# Mutating a nanobody against a LytTR family regulator

The nanobody covers a surface of helices, strands and loops in the C-terminal half of its target, a LytTR family transcriptional regulator DNA-binding domain-containing protein from Eubacteriales. Every structure here, and every gain or loss in binding, is computed rather than measured.

Target sequence: MVENNVESVRENDRYLEAIINRKKRTIPIASIEYVESRGRKIVLHLGCGEMTFYSKISEIEEKLVNNGFVRVHQSFMVRMADISKISRTAIKCGKIEVPVSRRYYGELRKILE

Starting nanobody: QVQLVESGGGLVQPGGSLRLSCAASGISLRGAIVGWYRQAPGKQRELVARSISGPFTKYADSVKGRFTISRDNDKSTVYLQMNSLKPEDTAVYYCNIRTFISILSGGTDSWGQGTQVTVSS

This is the structural model for those sequences.
């Protein structure tokens, strides 16, 4: 039994839990490419597929804090380490591109420059 | 409690190499900006290297091509490989990690105590 681990020295895959079709599902955070809010639903983009469930983007933001995701738009979150290019209106993350809001763009520039 | 402990400093001859390590506890490196700064006597602390991702890695002009910043998020450790060291690299080297709850509210900086690097013949 590991005792008094001052920090999570090793971070195993972490999971997001969601209710999908009345069942609790666990989604590896590492599998998420980006997060989108559509109306009352969250869409998790997983590359080859999507998972959709009822939730608010603010709730997802709280669950993904310290897991490398950052909110960049009222409706979008991306993994900070995957950001490859930013512009006034969009953020490129690998093969994908998502919108960025003006307020987020301003602060993200300061972080990335 | 967040603690950053640097190691790997010391005395080395010009042209030599050192590898600095920064062991972080109480903090996650995922999504964080990691960096190394240095301060020579009588000078202001200056950026040496910082990184959030491969595309967003920055080096001071004076160390480009000679120094490499890296990290191991699973071991919560940040590194600085220093090659082709020059007397001008003599300084105390500080580890910095900046974390975010939200990018709109800015980040929180954590600093180490520093490790001395001396390059002298």
């Amino acid at each position: 039994m590991v005792e008094n681990n001052v920090e999570s020295v090793r971070e195993n895959d972490r999971y997001l839990e969601a209710i999908i079709n009345r069942k609790k599902r666990t989604i590896p955070i590492a599998s998420i490419e980006y997060v989108e809010s559509r109306g009352r639903k969250i869409v998790l983009h997983l590359g080859c597929g999507e998972m959709t469930f009822y939730s608010k983007i603010s709730e997802i933001e709280e669950k993904l804090v310290n897991n490398g995701f950052v909110r960049v738009h009222q409706s979008f979150m991306v993994r900070m380490a995957d950001i490859s290019k930013i512009s006034r209106t969009a953020i490129k993350c690998g093969k994908i591109e998502v919108p960025v809001s003006r307020r987020y763009y301003g602060e993200l520039r300061k972080i990335l420059e | 409690q967040v603690q950053l402990v640097e190691s790997g400093g010391g005395l080395v001859q010009p042209g030599g190499s050192l590898r600095l390590s920064c062991a972080a506890s109480g903090i996650s490196l995922r999504g964080a900006i990691v960096g190394w700064y240095r301060q020579a006597p009588g000078k202001q602390r200056e950026l040496v290297a910082r990184s959030i991702s491969g595309p967003f890695t920055k080096y001071a002009d004076s160390v480009k091509g000679r120094f490499t910043i890296s990290r191991d998020n699973d071991k919560s450790t940040v590194y600085l490989q220093m090659n082709s060291l020059k007397p001008e690299d003599t300084a105390v080297y500080y580890c910095n990690i900046r974390t975010f709850i939200s990018i709109l509210s800015g980040g929180t900086d954590s600093w180490g105590q520093g490790t001395q690097v001396t390059v002298s013949s």

Residues are numbered sequentially along each chain, without antibody-specific numbering. Mutations are always in the binder's CDR loops, and each candidate is built on, and compared with, the best design so far.

## Candidate 1: S53I and F56Y

In CDR2, S53 rests against target A81, and F56 against target I83, S84 and L112. Do S53I and F56Y make a better or a worse binder?

Result: A worse one, by prediction. I53 reaches target M80, I83 and L112, while Y56 meets I86 and L112. Added bulk may crowd this patch, though neither mutation is tested alone.

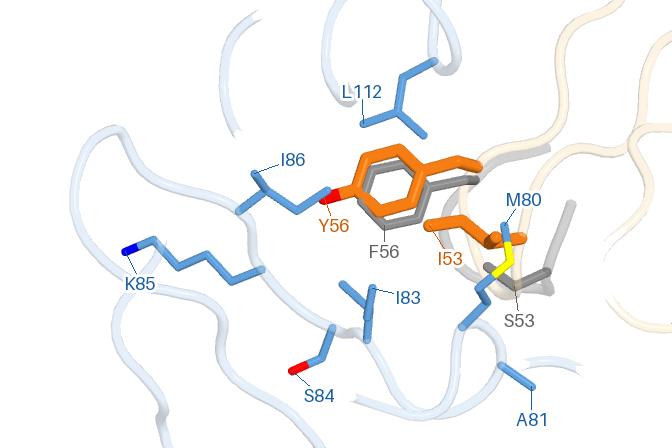
S53I and F56Y near target M80, I83, I86 and L112, with old side chains gray, new ones orange and target residues blue. The close-ups each come from a single predicted structure, whose polar contacts are dashed; only those that persist from model to model count as bonds in the text.

## Candidate 2: I103L and L104N

In CDR3, I103 nestles among target V70, Y104, L108 and I111, and L104 lies against target R103 and Y104. Would binding suffer with I103L and L104N?

Result: Yes, predicted binding suffers badly. L103 keeps the same partners, but N104 only grazes the target. Binder S53 gains a hydrogen bond to the target backbone while S28 loses one. Trading leucine's nonpolar surface for an amide is the likelier cost.

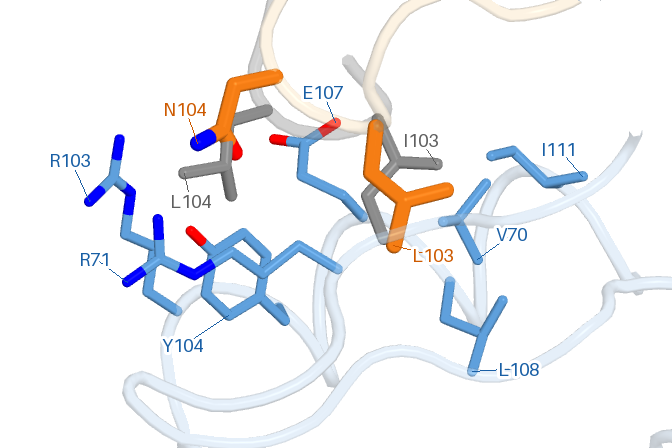
I103L and L104N beside target V70, R103, Y104, L108 and I111.

## Candidate 3: F56M and F100L

F56 covers target I83, S84 and L112, and F100 in CDR3 leans on target I111. With F56M and F100L, does the binder hold on any differently?

Result: Yes, it is predicted to lose much of its hold. The complex cannot be modelled reliably. Both replacements remain hydrophobic, so shape may matter at one or both sites.

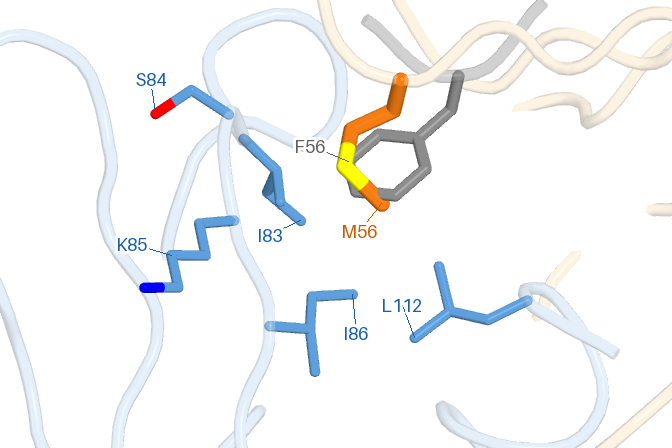
F56M near target I83, S84, I86 and L112.

## Candidate 4: P55F and I101Q

P55 in CDR2 touches target S84, while I101 in CDR3 only brushes target V65. How do P55F and I101Q change binding?

Result: They sharply erode predicted binding, leaving the nanobody's placement uncertain. Proline restricts the backbone, so replacing it could loosen CDR2, but no contacts are available to check this.

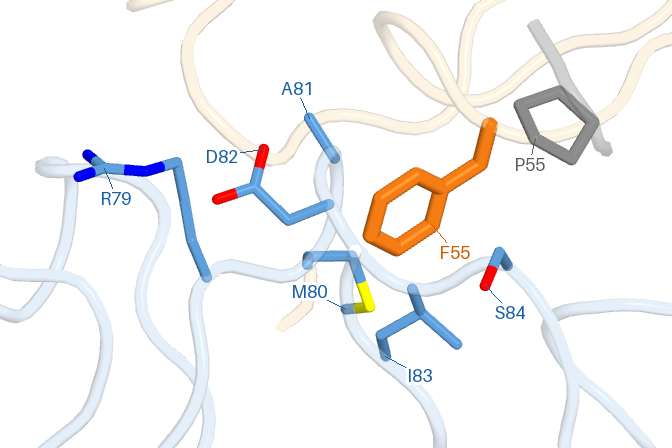
P55F overlaid on the earlier pose, near target A81, I83 and S84.

## Candidate 5: I101R and L104D

I101 skims target V65, and L104 rests on target R103 and Y104. Is the I101R and L104D variant a weaker or stronger partner?

Result: Much weaker, the prediction suggests, with no dependable binding geometry. As with asparagine, aspartate at 104 removes nonpolar surface, and it may also be repelled by nearby target E107.

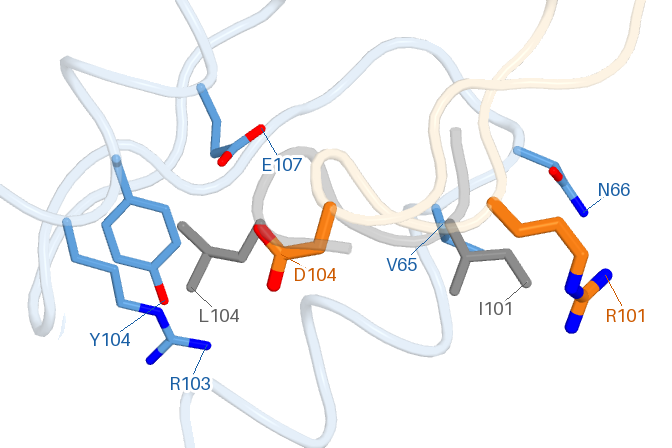
I101R and L104D near target V65, R103, Y104 and E107.

## Candidate 6: F100M and I101W

F100 presses on target I111, and I101 lies at the edge of target V65. Do F100M and I101W give a better or a worse binder?

Result: A far worse one, as modelled. No trustworthy arrangement emerges. Losing the ring at 100 or accommodating bulky tryptophan at 101 could be responsible.

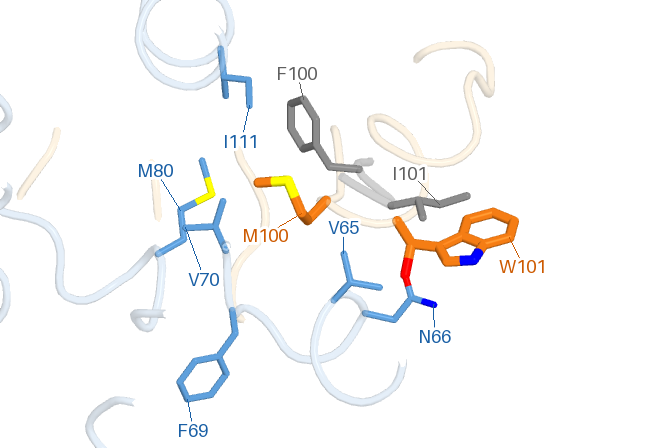
F100M and I101W near target V65, M80 and I111.

## Candidate 7: F56R and I101F

F56 contacts target I83, S84 and L112, whereas I101 hardly reaches target V65. If F56R and I101F are made, does binding suffer?

Result: Yes, a large loss is predicted, and the docking is uncertain. Arginine brings charge to a largely hydrophobic patch, a plausible penalty that cannot be separated from I101F.

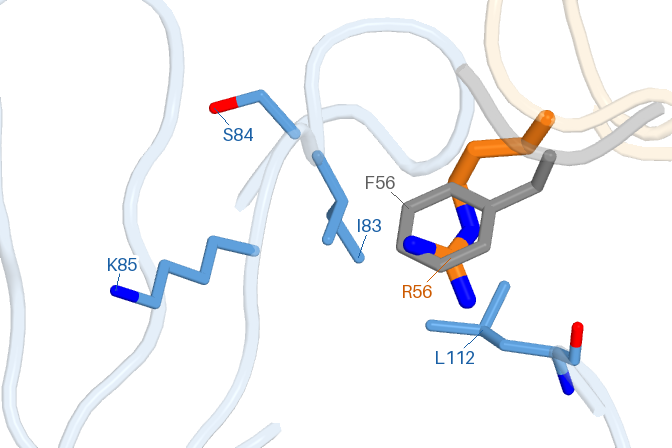
F56R overlaid on the earlier pose, near target I83, S84 and L112.

## Candidate 8: S53I and F56V

S53 sits by target A81, and F56 by target I83, S84 and L112. Do S53I and F56V alter the binder's hold?

Result: Yes, its modelled hold is far weaker. The nanobody shifts, I53 meets target M80 and L112, and V56 finds no consistent partner. Valine may be too short to bridge the gap.

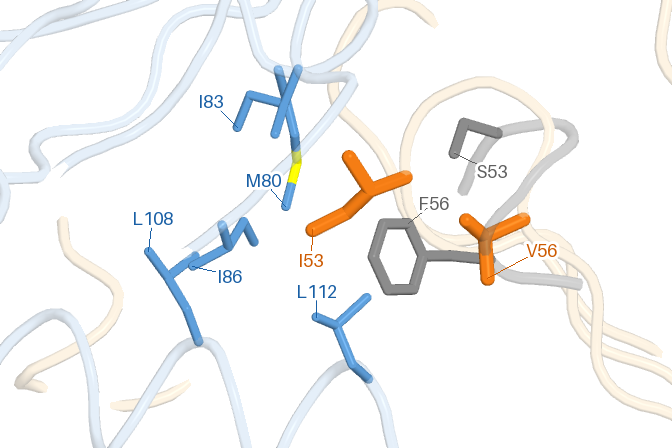
S53I and F56V near target M80, I83 and L112, with the old binder overlaid on the new pose.

## Candidate 9: R30L and I52V

R30 in CDR1 grazes the target loop of N66, N67 and G68, while I52 in CDR2 contacts target M80 and L112. What do R30L and I52V do to binding?

Result: They boost predicted binding, and this becomes the best design so far. L30 settles against target N67, and the smaller V52 keeps isoleucine's partners. Leucine may fit the loop more snugly than flexible arginine, although either mutation could supply the gain.

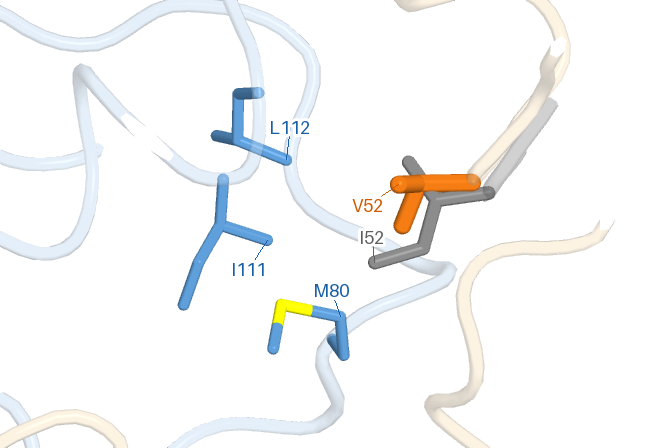
I52V beside target M80, I111 and L112.

## Candidate 10: L30K and I101A

L30 now rests on target N67, and I101 still brushes target V65. Does L30K with I101A make a weaker or stronger partner?

Result: A much weaker one is expected, and its position on the target is unresolved. Lysine may undo leucine's fit, but the starting design accommodates arginine here, so charge alone is an incomplete explanation.

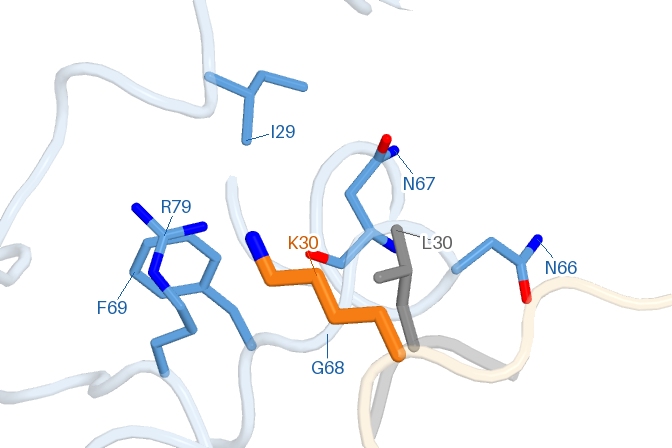
L30K overlaid on the earlier pose, near target N66, N67 and G68.

## Candidate 11: G31D and I101L

G31 in CDR1 has little contact with target G68 and M80, and I101 little with target V65. Is the binder better or worse with G31D and I101L?

Result: Far worse, by prediction. D31 touches target N66 and hydrogen-bonds to the G68 backbone, while L101 stays peripheral. The nanobody shifts and makes some new contacts, but binder I103 loses target V70, Y104 and E107. That loss probably outweighs the new bond.

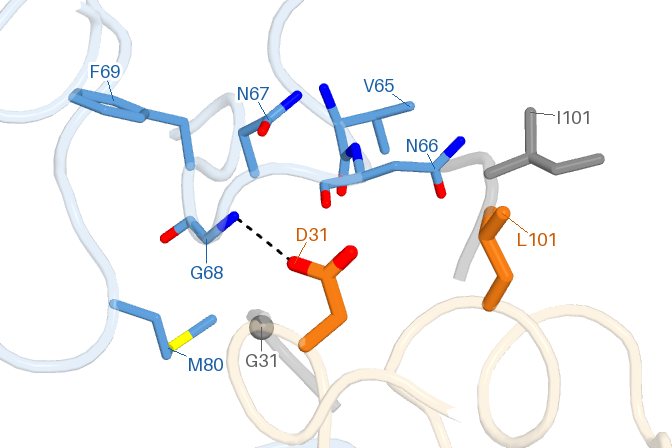
G31D and I101L near target V65, N66, G68 and M80.

## Candidate 12: P55I and F100M

P55 now just skims target I83 and S84, and F100 lies against target I111. Would P55I and F100M harm binding?

Result: Yes, predicted binding falls steeply. I55 grazes target I83, M100 keeps I111, and binder R50 moves its hydrogen bond from the backbone of target I111 to that of E113. These modest changes do not explain so large a drop.

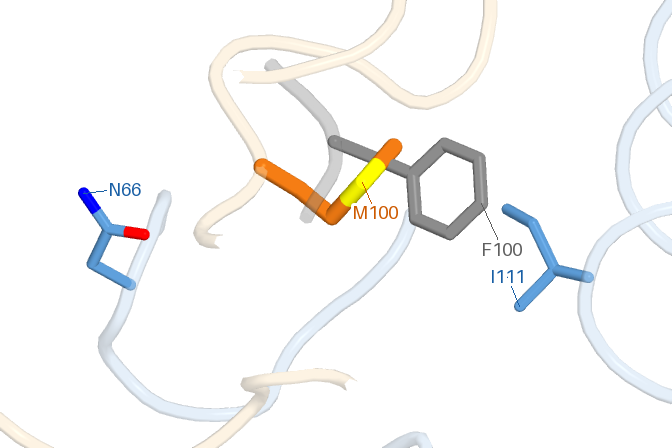
F100M near target N66 and I111.

## Candidate 13: R50F and V52T

In CDR2, R50 hydrogen-bonds to the backbone of target I111, and V52 contacts target M80 and L112. With R50F and V52T, does the grip change?

Result: Yes, the computed grip weakens greatly, despite added contacts from binder P55 and F56. F50 touches target L112 but cannot donate a side-chain hydrogen bond. T52 keeps valine's partners while placing a hydroxyl among nonpolar groups. Either could be costly.

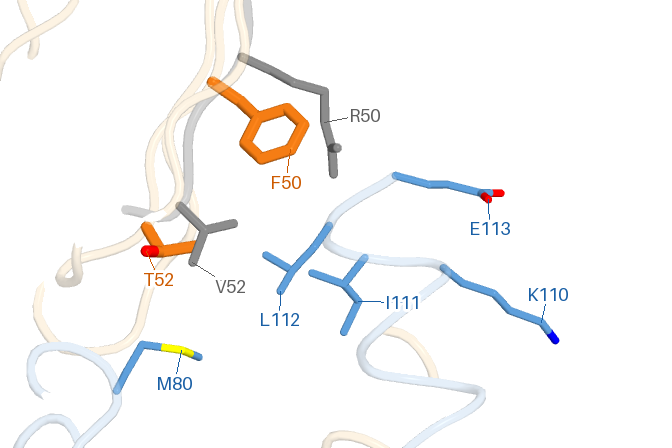
R50F and V52T near target M80, I111, L112 and E113.

## Candidate 14: G31L and F56L

G31 scarcely meets target G68 and M80, while F56 covers target I83, S84 and L112. How do G31L and F56L affect binding?

Result: They raise predicted binding, giving a new best design so far. L31 fits against target V65, G68 and M80, and L56 against I86. Binder I33 gains target L112, and R50 and S53 hydrogen-bond to the backbones of target L112 and I83, respectively. L31 plausibly fills empty space while L56 lets CDR2 settle, but their contributions are not separated.

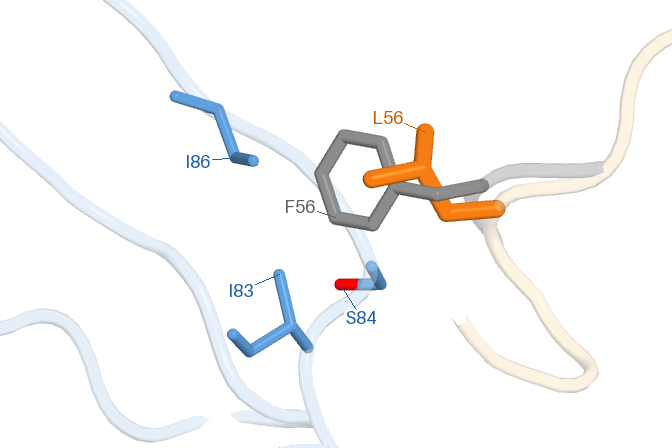
F56L near target I83, S84 and I86, with the old binder overlaid on the new pose.

## Candidate 15: S53I and F100V

S53 touches target A81 and hydrogen-bonds to the I83 backbone, and F100 now spans target V70, M80 and I111. Is the S53I and F100V variant a weaker or stronger partner?

Result: Weaker, according to the prediction. I53 contacts target A81 and I83 without the hydrogen bond, and V100 no longer reaches V70. Binder I101 gains target V65, but R50 loses its bond to target I111, and L104 parts from target E107. Serine's hydroxyl and phenylalanine's reach may both be missed.

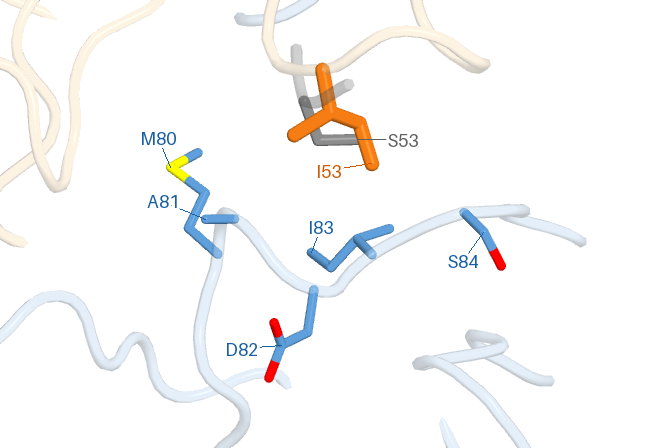
S53I near target M80, A81 and I83.

## Candidate 16: I101K and G107S

In CDR3, I101 lightly brushes target V65, and G107 does the same to target I111. Do I101K and G107S make a better or a worse binder?

Result: A better one, by prediction, and both mutations are kept. S107 rests against target I111, K101 remains marginal, and binder V52 loses target M80. Serine may fill a small gap or steady the loop, but the contacts do not show what lysine contributes.

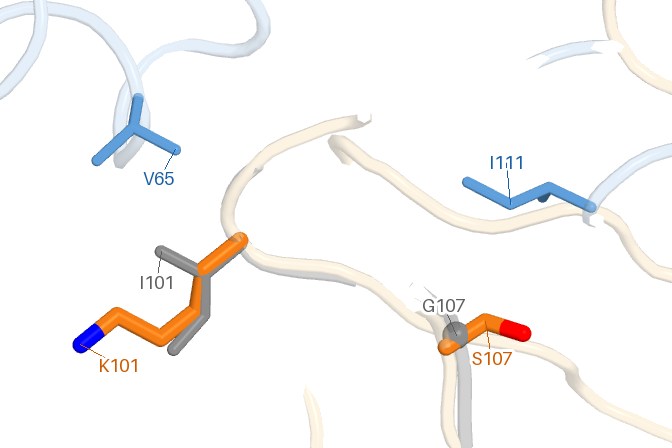
I101K and G107S near target V65 and I111.

## What this target wants from a binder

The best design overall is candidate 16, carrying R30L, G31L, I52V, F56L, I101K and G107S. It is predicted to bind far better than the starting nanobody, with a confidently modelled interface.

Final nanobody: QVQLVESGGGLVQPGGSLRLSCAASGISLLLAIVGWYRQAPGKQRELVARSVSGPLTKYADSVKGRFTISRDNDKSTVYLQMNSLKPEDTAVYYCNIRTFKSILSGSTDSWGQGTQVTVSS

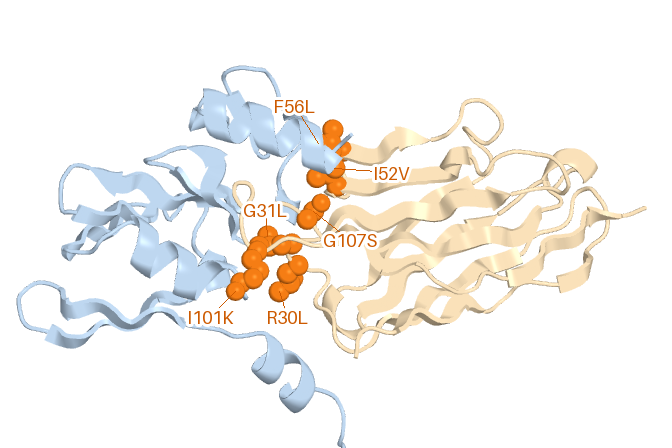
The whole final complex, with the target pale blue, the binder pale orange and side chains that differ from the start as orange spheres.

The predictions favor nonpolar coverage of target V70, M80, Y104, L108, I111 and L112. In the binder's CDR3, that means F100 against target M80 and I111, with I103 and L104 along the target helix and little S107 beside I111. In CDR1, they favor leucines at 30 and 31 against the target's V65 to G68 stretch, with I33 on I111 and L112. In CDR2, they favor V52 against target L112, proline at 55 and leucine reaching from 56 to target I86.

The preferred polar contacts go to the target's backbone: binder R50 to L112, S53 to I83 and R98 to I111.

The predictions disfavor isoleucine at binder position 53, polar residues at 52 or 104, aspartate at 31, arginine or valine at 56, and replacing R50, P55 or F100. Position 101 remains unclear, since it makes little contact and only the lysine substitution appears in an improved design. Every candidate pairs its mutations, so each single-position preference is an inference.